An isoleucine near the start of a helix, just past a short loop, was the most distinctive residue of this site on a bacteriophage protein from bacteria. It began a hydrophobic strip edged by charged side chains, against which the starting antibody Fv placed loops from both chains. Every structure and every statement about binding here came from computational prediction, not measurement.

Target sequence: MGFGVDKIDRQSWLVKFRRAKCQDTLDTMRDAAIRNYEGNIRVIADIVLAHEARETEIEKGMFCRIAR

Starting antibody: VH: QVQLVQSGAEVKKPGSSVKVSCKASGYTLKFLFIHWVRQAPGQGLEWMGVINISTGDTDYNQRFKGRVTITADESTSTAYMELSSLRSEDTAVYYCARMDLKSRSLDYWGQGTLVTVSS VL: DIVMTQTPLSLSVTPGQPASISCRSSRSLLDSDGNTYLHWYLQKPGQSPQLLIYKVSNRAIGVPDRFSGSGSGTDFTLKISRVEAEDVGVYYCSQSDLTSVTFGQGTKLEIK

Folding the sequences together gives this model.
């Protein structure tokens, strides 16, 4: 399940979530990540924090790009 | 704008259990982290544990492990704290509080629930 | 576990005078994200605790600017520039993350 917590885990989630260019894609990625780590509140907390950080980045004028 | 409303005061006998509810309302409460904190008469604040209402995942202060169980009903946005094997020193006001994601502070608190344990 | 130590535990202040409360943690509260998750709560008589200052120095909504927080690492201070009657209560420092919280012992502030 979860292993030793490293603060790089939160940053790793943010790096992954930066692939999302719009809210819908970001929410889909977050929900998938949470499903994979149910039972580990600390990892879920890091996923939620990274999602919020990326959400803020998208709000600063970014837009959803159609995949190519 | 979260509002936390707790269940009413309780009087319990030693050896019994108490279950306190905390209903969160206001707006969408997705990924809400609810903490439980108690305060014995004339004493400071003591953290008991946390639940994520959306997933049901919990963590506990080791002091209470084995006696405290925190649960949630996501459909009603309600968290519950159950304390078993009650003793007189468990007499306290029990608070629920929501944690803000950005600040990681407890920015909304319930009104508190007095639990009195007496013979 | 992180230990949070407040001084003084009790403070009696003449109205209009400044007050200062110290909080020390057993280890640095600087997070890897560069933030310091050190907060102050006020519990007025007969009330639930309320957030006063978050992340060292940020005032919560509705908190007067006579309250200020400062510090870094392990040493933190709450200051009230001019104490008023409504400021009576118990002040708690706290450290947290999403999944745990630790409080100081509290500092009771009274008016002389």
């Amino acid at each position: 399940m979860g292993f030793g917590v490293d603060k790089i885990d939160r940053q790793s989630w943010l790096v992954k979530f930066r692939r999302a260019k719009c809210q819908d894609t970001l929410d889909t990625m977050r929900d998938a990540a949470i499903r994979n780590y149910e039972g580990n509140i600390r990892v879920i907390a890091d996923i939620v924090l990274a999602h919020e950080a990326r959400e803020t980045e998208i709000e600063k004028g970014m837009f959803c790009r159609i995949a190519r | 704008q979260v509002q936390l409303v707790q269940s009413g005061a309780e009087v319990k006998k030693p050896g019994s259990s108490v279950k306190v509810s905390c209903k969160a309302s206001g707006y969408t409460l997705k990924f809400l982290f609810i903490h439980w904190v108690r305060q014995a008469p004339g004493q400071g604040l003591e953290w008991m544990g946390v639940i994520n209402i959306s997933t049901g995942d919990t963590d506990y202060n080791q002091r209470f492990k084995g006696r405290v169980t925190i649960t949630a009903d996501e459909s009603t946005s309600t968290a519950y704290m159950e304390l078993s094997s009650l003793r007189s020193e468990d007499t306290a006001v029990y608070y629920c509080a929501r944690m803000d994601l950005k600040s990681r502070s407890l920015d909304y608190w319930g009104q508190g629930t007095l639990v009195t344990v007496s013979s | 576990d992180i230990v949070m130590t407040q001084t003084p535990l009790s403070l009696s202040v003449t109205p209009g005078q400044p007050a200062s409360i110290s909080c020390r943690s057993s280890r640095s509260l600087l997070d890897s994200d560069g933030n310091t998750y050190l907060h102050w709560y006020l519990q007025k008589p007969g009330q639930s605790p309320q957030l006063l200052i978050y992340k060292v120095s940020n005032r919560a909504i509705g908190v007067p600017d006579r309250f200020s927080g400062s510090g870094s690492g392990t040493d933190f201070t709450l200051k009230i520039s001019r104490v008023e009657a409504e400021d009576v209560g118990v002040y708690y420092c706290s450290q947290s993350d999403l999944t745990s919280v630790t409080f100081g012992q509290g500092t009771k502030l009274e008016i002389k």

Numbering runs sequentially along each chain, and antibody residues are marked heavy or light. That isoleucine, target Ile41, initially lay against heavy Phe33, heavy Asp57 and light Thr99.

The first trial, heavy Phe33Ile in CDR-H1, ranked about level with the starting design and was not kept. The phenylalanine had rested on target Ile41 and Ala45, whereas isoleucine only grazed Ile41. The pose shifted, bringing heavy Phe31 onto target Ile41 and Ile44 and heavy Leu101 onto target Ala45, which may have compensated.

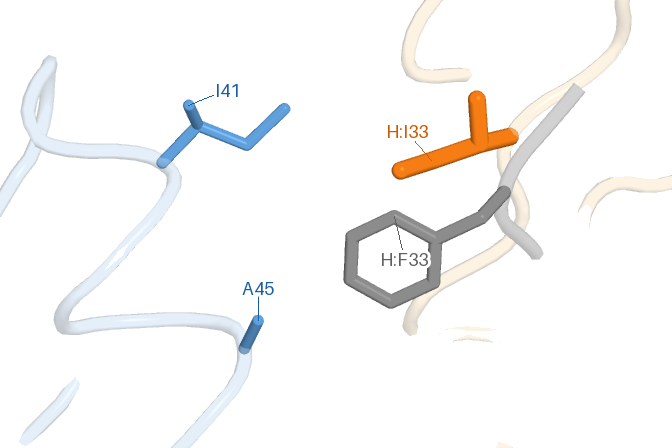
Heavy Phe33Ile beside target Ile41 and Ala45, with the old side chain gray, the new one orange and target residues blue. The close-ups each come from a single predicted structure, whose polar contacts are dashed; the text counts only contacts that most of the models share.

Light Asp33Asn, in CDR-L1, was disfavored by the calculation. The aspartate had only brushed target Arg10, and the variant could not be placed with confidence. A negative charge near that arginine may have helped even without close contact.

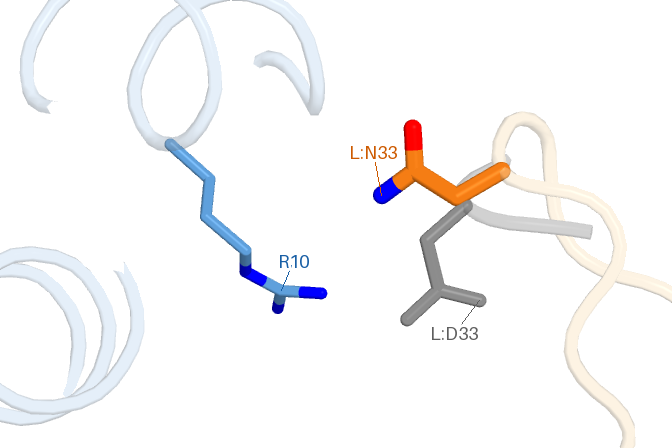
Light Asp33Asn near target Arg10, with the variant overlaid on the earlier pose.

With heavy Lys30Asp, in CDR-H1, predicted affinity decreased. The lysine had sat near the like charge of target Arg30, so reversing it might seem helpful, but no reliable pose emerged. Target Asp31 was also nearby, and the mutation may have traded one repulsion for another.

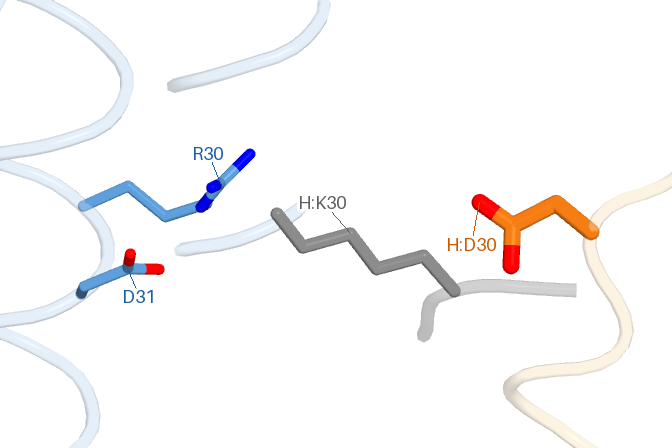
Heavy Lys30Asp with target Arg30 and Asp31, overlaid on the earlier pose.

Heavy Asp57Ser, in CDR-H2, left predicted affinity essentially unchanged, and the starting design stayed. Aspartate had hydrogen-bonded to the backbone of target Gly39 while touching Gly39 and Ile41. Serine bonded to the backbone of target Glu38 instead and kept the Ile41 contact. A short polar side chain apparently sufficed, with or without a charge.

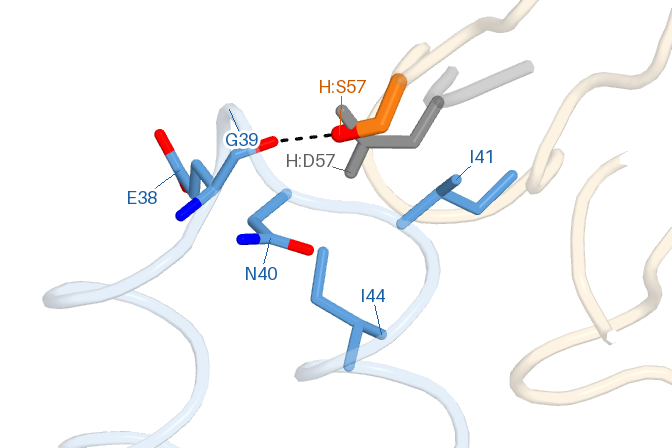
Heavy Asp57Ser beside target Glu38, Gly39, Asn40 and Ile41.

Heavy Phe31Tyr, in CDR-H1, was a better predicted binder and became the best design so far. The ring kept its contacts with target Arg30, Ile34 and Val48, and tyrosine added a hydrogen bond to target Asp31. Heavy Lys30 also formed a salt bridge with that aspartate, heavy Phe33 reached target Ile44, and light Thr99 hydrogen-bonded to target Arg42. The benefit may therefore have been spread across the interface.

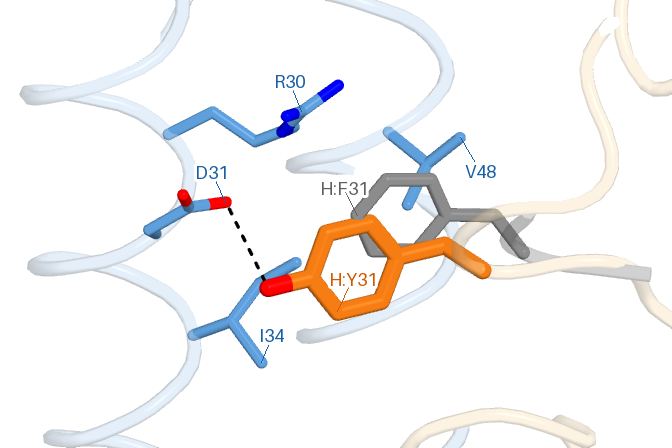
Heavy Phe31Tyr among target Arg30, Asp31, Ile34 and Val48.

On this new background, heavy Asp57Glu ranked far worse. Aspartate had bonded to the target Gly39 backbone and nestled against Gly39, Ile41 and Ile44, but the glutamate variant had no dependable pose. Since the charge was the same, the extra methylene probably made the side chain too long for this loop.

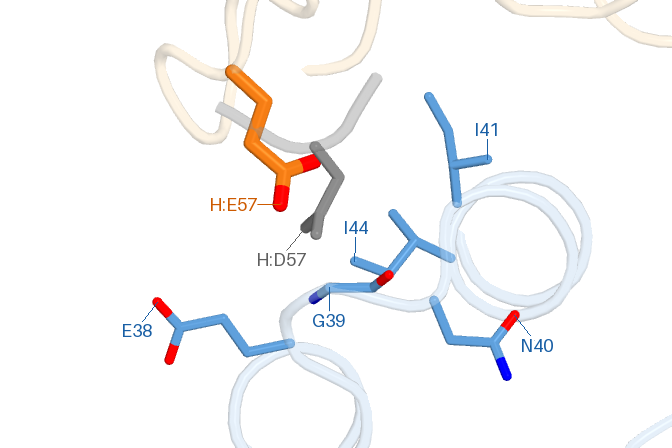
Heavy Asp57Glu near target Glu38, Gly39, Ile41 and Ile44.

The calculation strongly disfavored heavy Phe33Trp. Phenylalanine had covered target Ile41, Ile44, Ala45 and Val48, and with tryptophan the complex could not be modelled confidently. Given that the smaller isoleucine had been tolerated, the indole likely exceeded the space available.

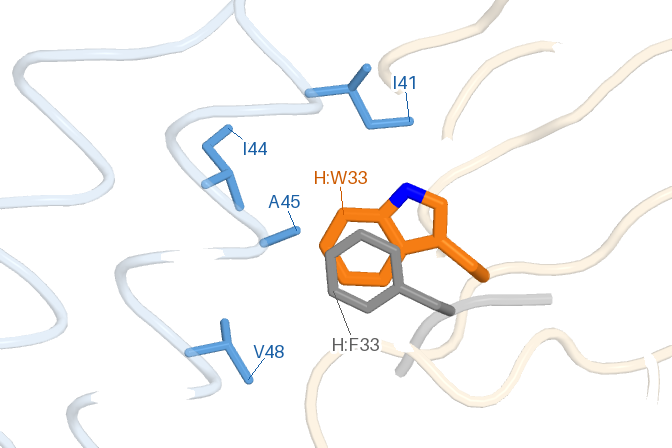
Heavy Phe33Trp with target Ile41, Ile44, Ala45 and Val48.

Heavy Asn52Leu, in CDR-H2, was far superior by the score and was carried forward alongside heavy Tyr31. Both asparagine and leucine made only glancing contact with target Ile41 and Ile44, so direct contacts did not explain the gain. Replacing an amide with a hydrocarbon beside two isoleucines may have suited the surroundings or settled the loop.

Elsewhere, heavy Thr55 met target Glu38, heavy Lys102 formed a salt bridge with target Glu52, and heavy Arg104 reached target Leu49. Heavy Lys30 was no longer close to target Arg30, while heavy Tyr31 lost target Val48 and heavy Phe33 lost target Ile44.

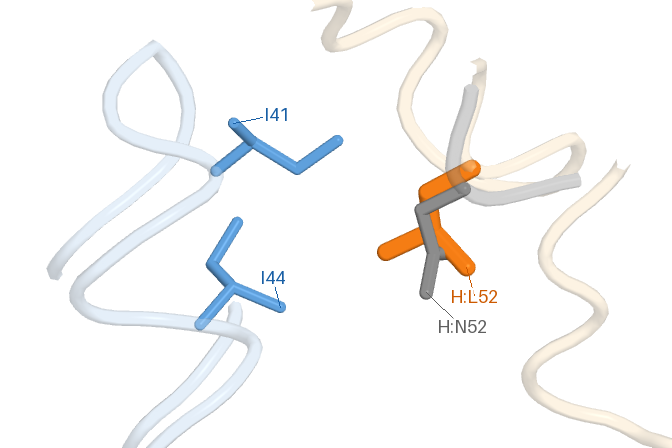
Heavy Asn52Leu next to target Ile41 and Ile44.

Light Ser32Phe, in CDR-L1, made no appreciable difference to the ranking and was set aside. Serine had scarcely reached target Arg10, whereas phenylalanine lay against target Lys7, and light Asp97 gained a salt bridge with Arg10. These additions at the rim brought no net predicted benefit.

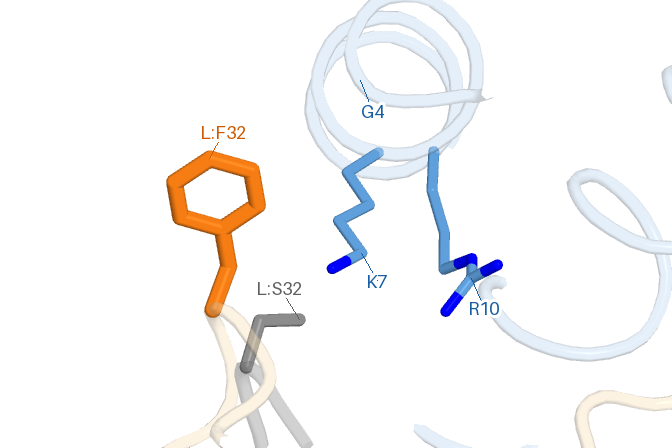
Light Ser32Phe near target Gly4, Lys7 and Arg10.

Heavy Asp59Asn, in CDR-H2, was equivalent by the score and was not retained. Aspartate had skimmed target Ile41 and Arg42, and asparagine skimmed only Ile41. The charge seemed to contribute little in this design.

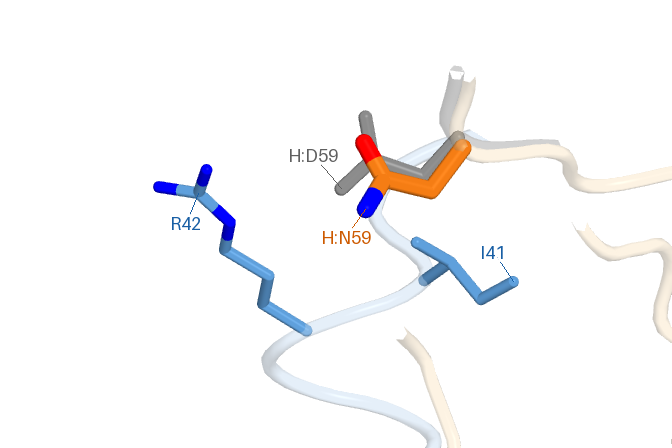
Heavy Asp59Asn beside target Ile41 and Arg42.

Predicted affinity decreased sharply with light Leu98Ile, in CDR-L3. Leucine had spanned target Ala45, Val48 and Leu49, but its isomer reached only Ala45. Heavy Lys30 and heavy Tyr31 also lost their bonds to target Asp31, although the tyrosine picked up target Val48 and a hydrogen bond to Arg30. Isoleucine branches closer to the backbone, which probably kept it from covering the helix as leucine had.

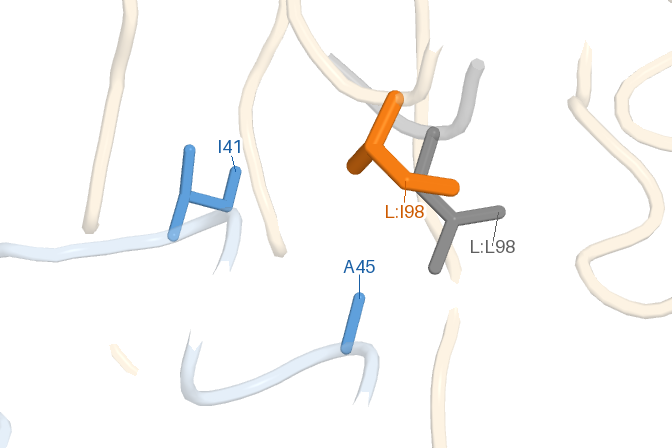
Light Leu98Ile with target Ile41 and Ala45, the old binder superposed on the new pose.

The reversion heavy Tyr31Phe ranked about the same as the best design so far, so tyrosine stayed. Tyrosine had touched target Arg30, Asp31 and Ile34 and hydrogen-bonded to Asp31, while phenylalanine touched Arg30, Ile34 and Val48. Heavy Lys30 lost its salt bridge, and heavy Leu52 closed in on target Ile41. With that leucine present, the polar links to target Asp31 appeared replaceable by nonpolar contact.

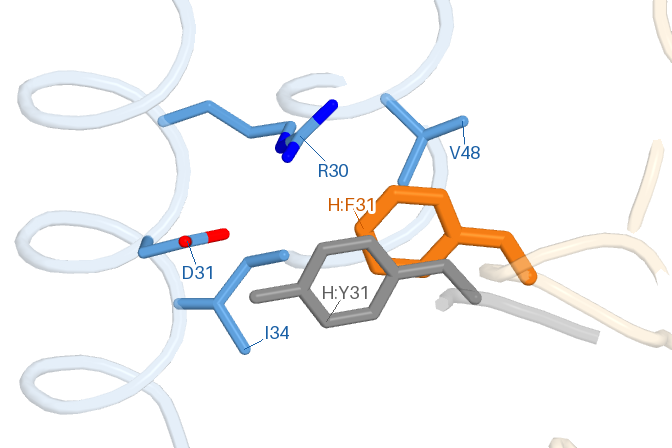
Heavy Tyr31Phe among target Arg30, Asp31, Ile34 and Val48.

Heavy Asp57Pro gave a much poorer predicted binder. The hydrogen bond and packing at target Gly39 disappeared, leaving only a faint touch on Ile41, and heavy Thr55 came away from target Glu38. Proline has no polar side-chain group to offer the target backbone, and its ring may also have distorted CDR-H2.

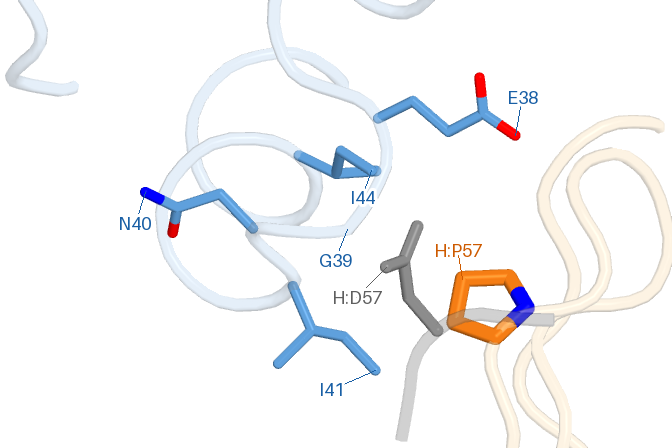
Heavy Asp57Pro beside target Glu38, Gly39 and Ile41.

Heavy Lys102Arg, in CDR-H3, was far inferior by the score. Arginine preserved the lysine's salt bridge with target Glu52, lay against that residue and added a hydrogen bond to target Thr56, so its own contacts did not account for the drop. Farther away, heavy Lys30 and heavy Tyr31 lost their bonds to target Asp31. A similar loss had been harmless in the reversion, however, and the cause remained unclear.

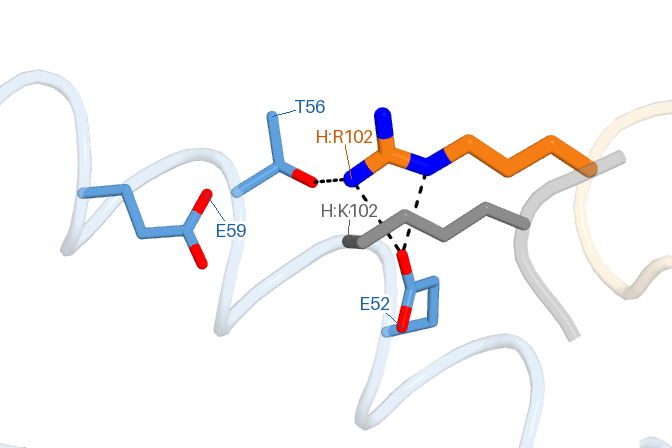
Heavy Lys102Arg near target Glu52, Thr56 and Glu59.

Heavy Asp57Tyr was heavily disfavored by the calculation. Tyrosine retained contact with target Ile41 but gave up Gly39 and its backbone hydrogen bond. The pose shifted, separating heavy Phe33 from target Val48, heavy Thr55 from target Glu38 and heavy Lys102 from target Glu52. The ring was probably too bulky for a place where only aspartate and serine had been tolerated.

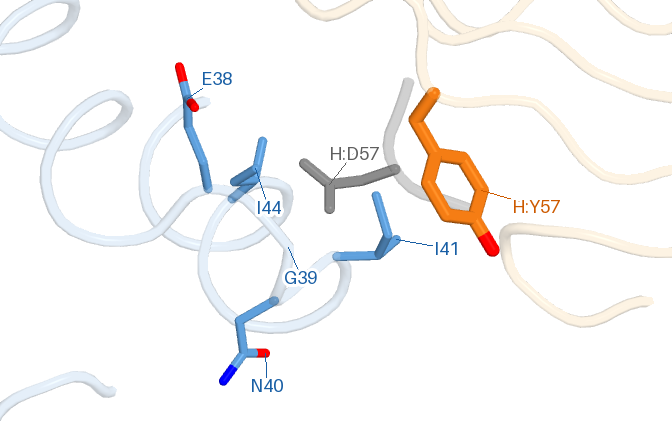
Heavy Asp57Tyr beside target Glu38, Gly39 and Ile41.

With heavy Tyr31Ile, predicted affinity increased, and the mutation was kept. Isoleucine gave up the tyrosine's contacts with target Asp31 and Ile34, hydrogen bond included, but held Arg30 and reached Val48. Heavy Asp57 also gained contact with target Glu38. Phenylalanine had reached Val48 without any gain, so that contact alone was not the explanation. The compact side chain may have seated better while letting heavy Lys30 keep its salt bridge.

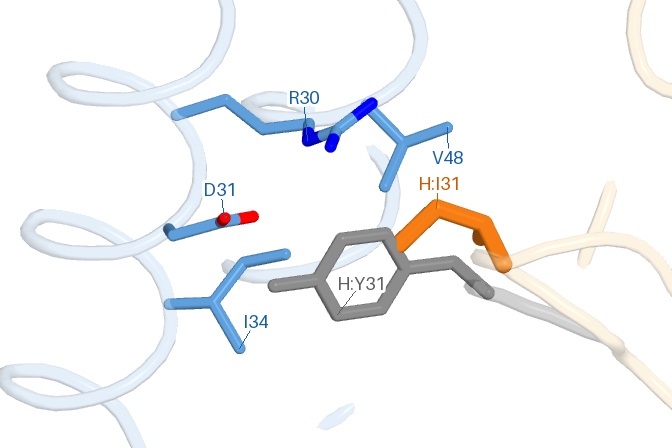
Heavy Tyr31Ile among target Arg30, Asp31, Ile34 and Val48.

This design was the best overall. It differed from the start by heavy Phe31Ile and heavy Asn52Leu, ranked far better, and had a confidently predicted interface.

Final antibody: VH: QVQLVQSGAEVKKPGSSVKVSCKASGYTLKILFIHWVRQAPGQGLEWMGVILISTGDTDYNQRFKGRVTITADESTSTAYMELSSLRSEDTAVYYCARMDLKSRSLDYWGQGTLVTVSS VL: DIVMTQTPLSLSVTPGQPASISCRSSRSLLDSDGNTYLHWYLQKPGQSPQLLIYKVSNRAIGVPDRFSGSGSGTDFTLKISRVEAEDVGVYYCSQSDLTSVTFGQGTKLEIK

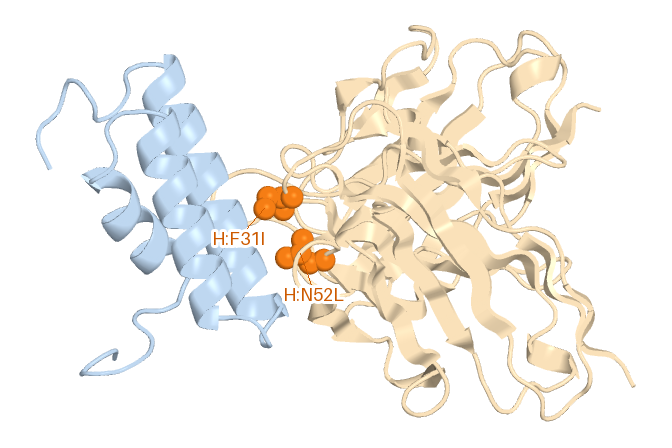
The final complex, with the target pale blue, the antibody pale orange and side chains that differ from the start as orange spheres.

For this target, the predictions favored closely fitted hydrophobic side chains along the strip of Ile41, Ala45, Val48 and Leu49. Light Leu98 covered the last three, heavy Phe33 bridged Ile41 and Val48, and heavy Ile31 met Arg30 and Val48 without needing a ring. Leucine at heavy 52, beside target Ile41 and Ile44, was much preferred to asparagine. Heavy Leu101 and light Thr99 also lay on the strip but were never varied.

At the target's Glu38 and Gly39, the calculations preferred a short polar residue at heavy 57, aspartate or serine, able to hydrogen-bond to the backbone. Around the edge, they favored keeping heavy Lys30 opposite target Asp31, heavy Lys102 opposite target Glu52 and Glu55, and light Asp33 near target Arg10, where the untested light Asp31 formed a salt bridge. Heavy Asp59 paired with target Arg42 in the final model, though its charge had earlier been dispensable.

The predictions argued against tryptophan at heavy 33, against glutamate, proline or tyrosine at heavy 57, and against reversing the charge at heavy 30 or removing it at light 33. They also strongly disfavored two seemingly conservative swaps, isoleucine at light 98 and arginine at heavy 102, suggesting that side-chain shape and length mattered here as much as chemical class.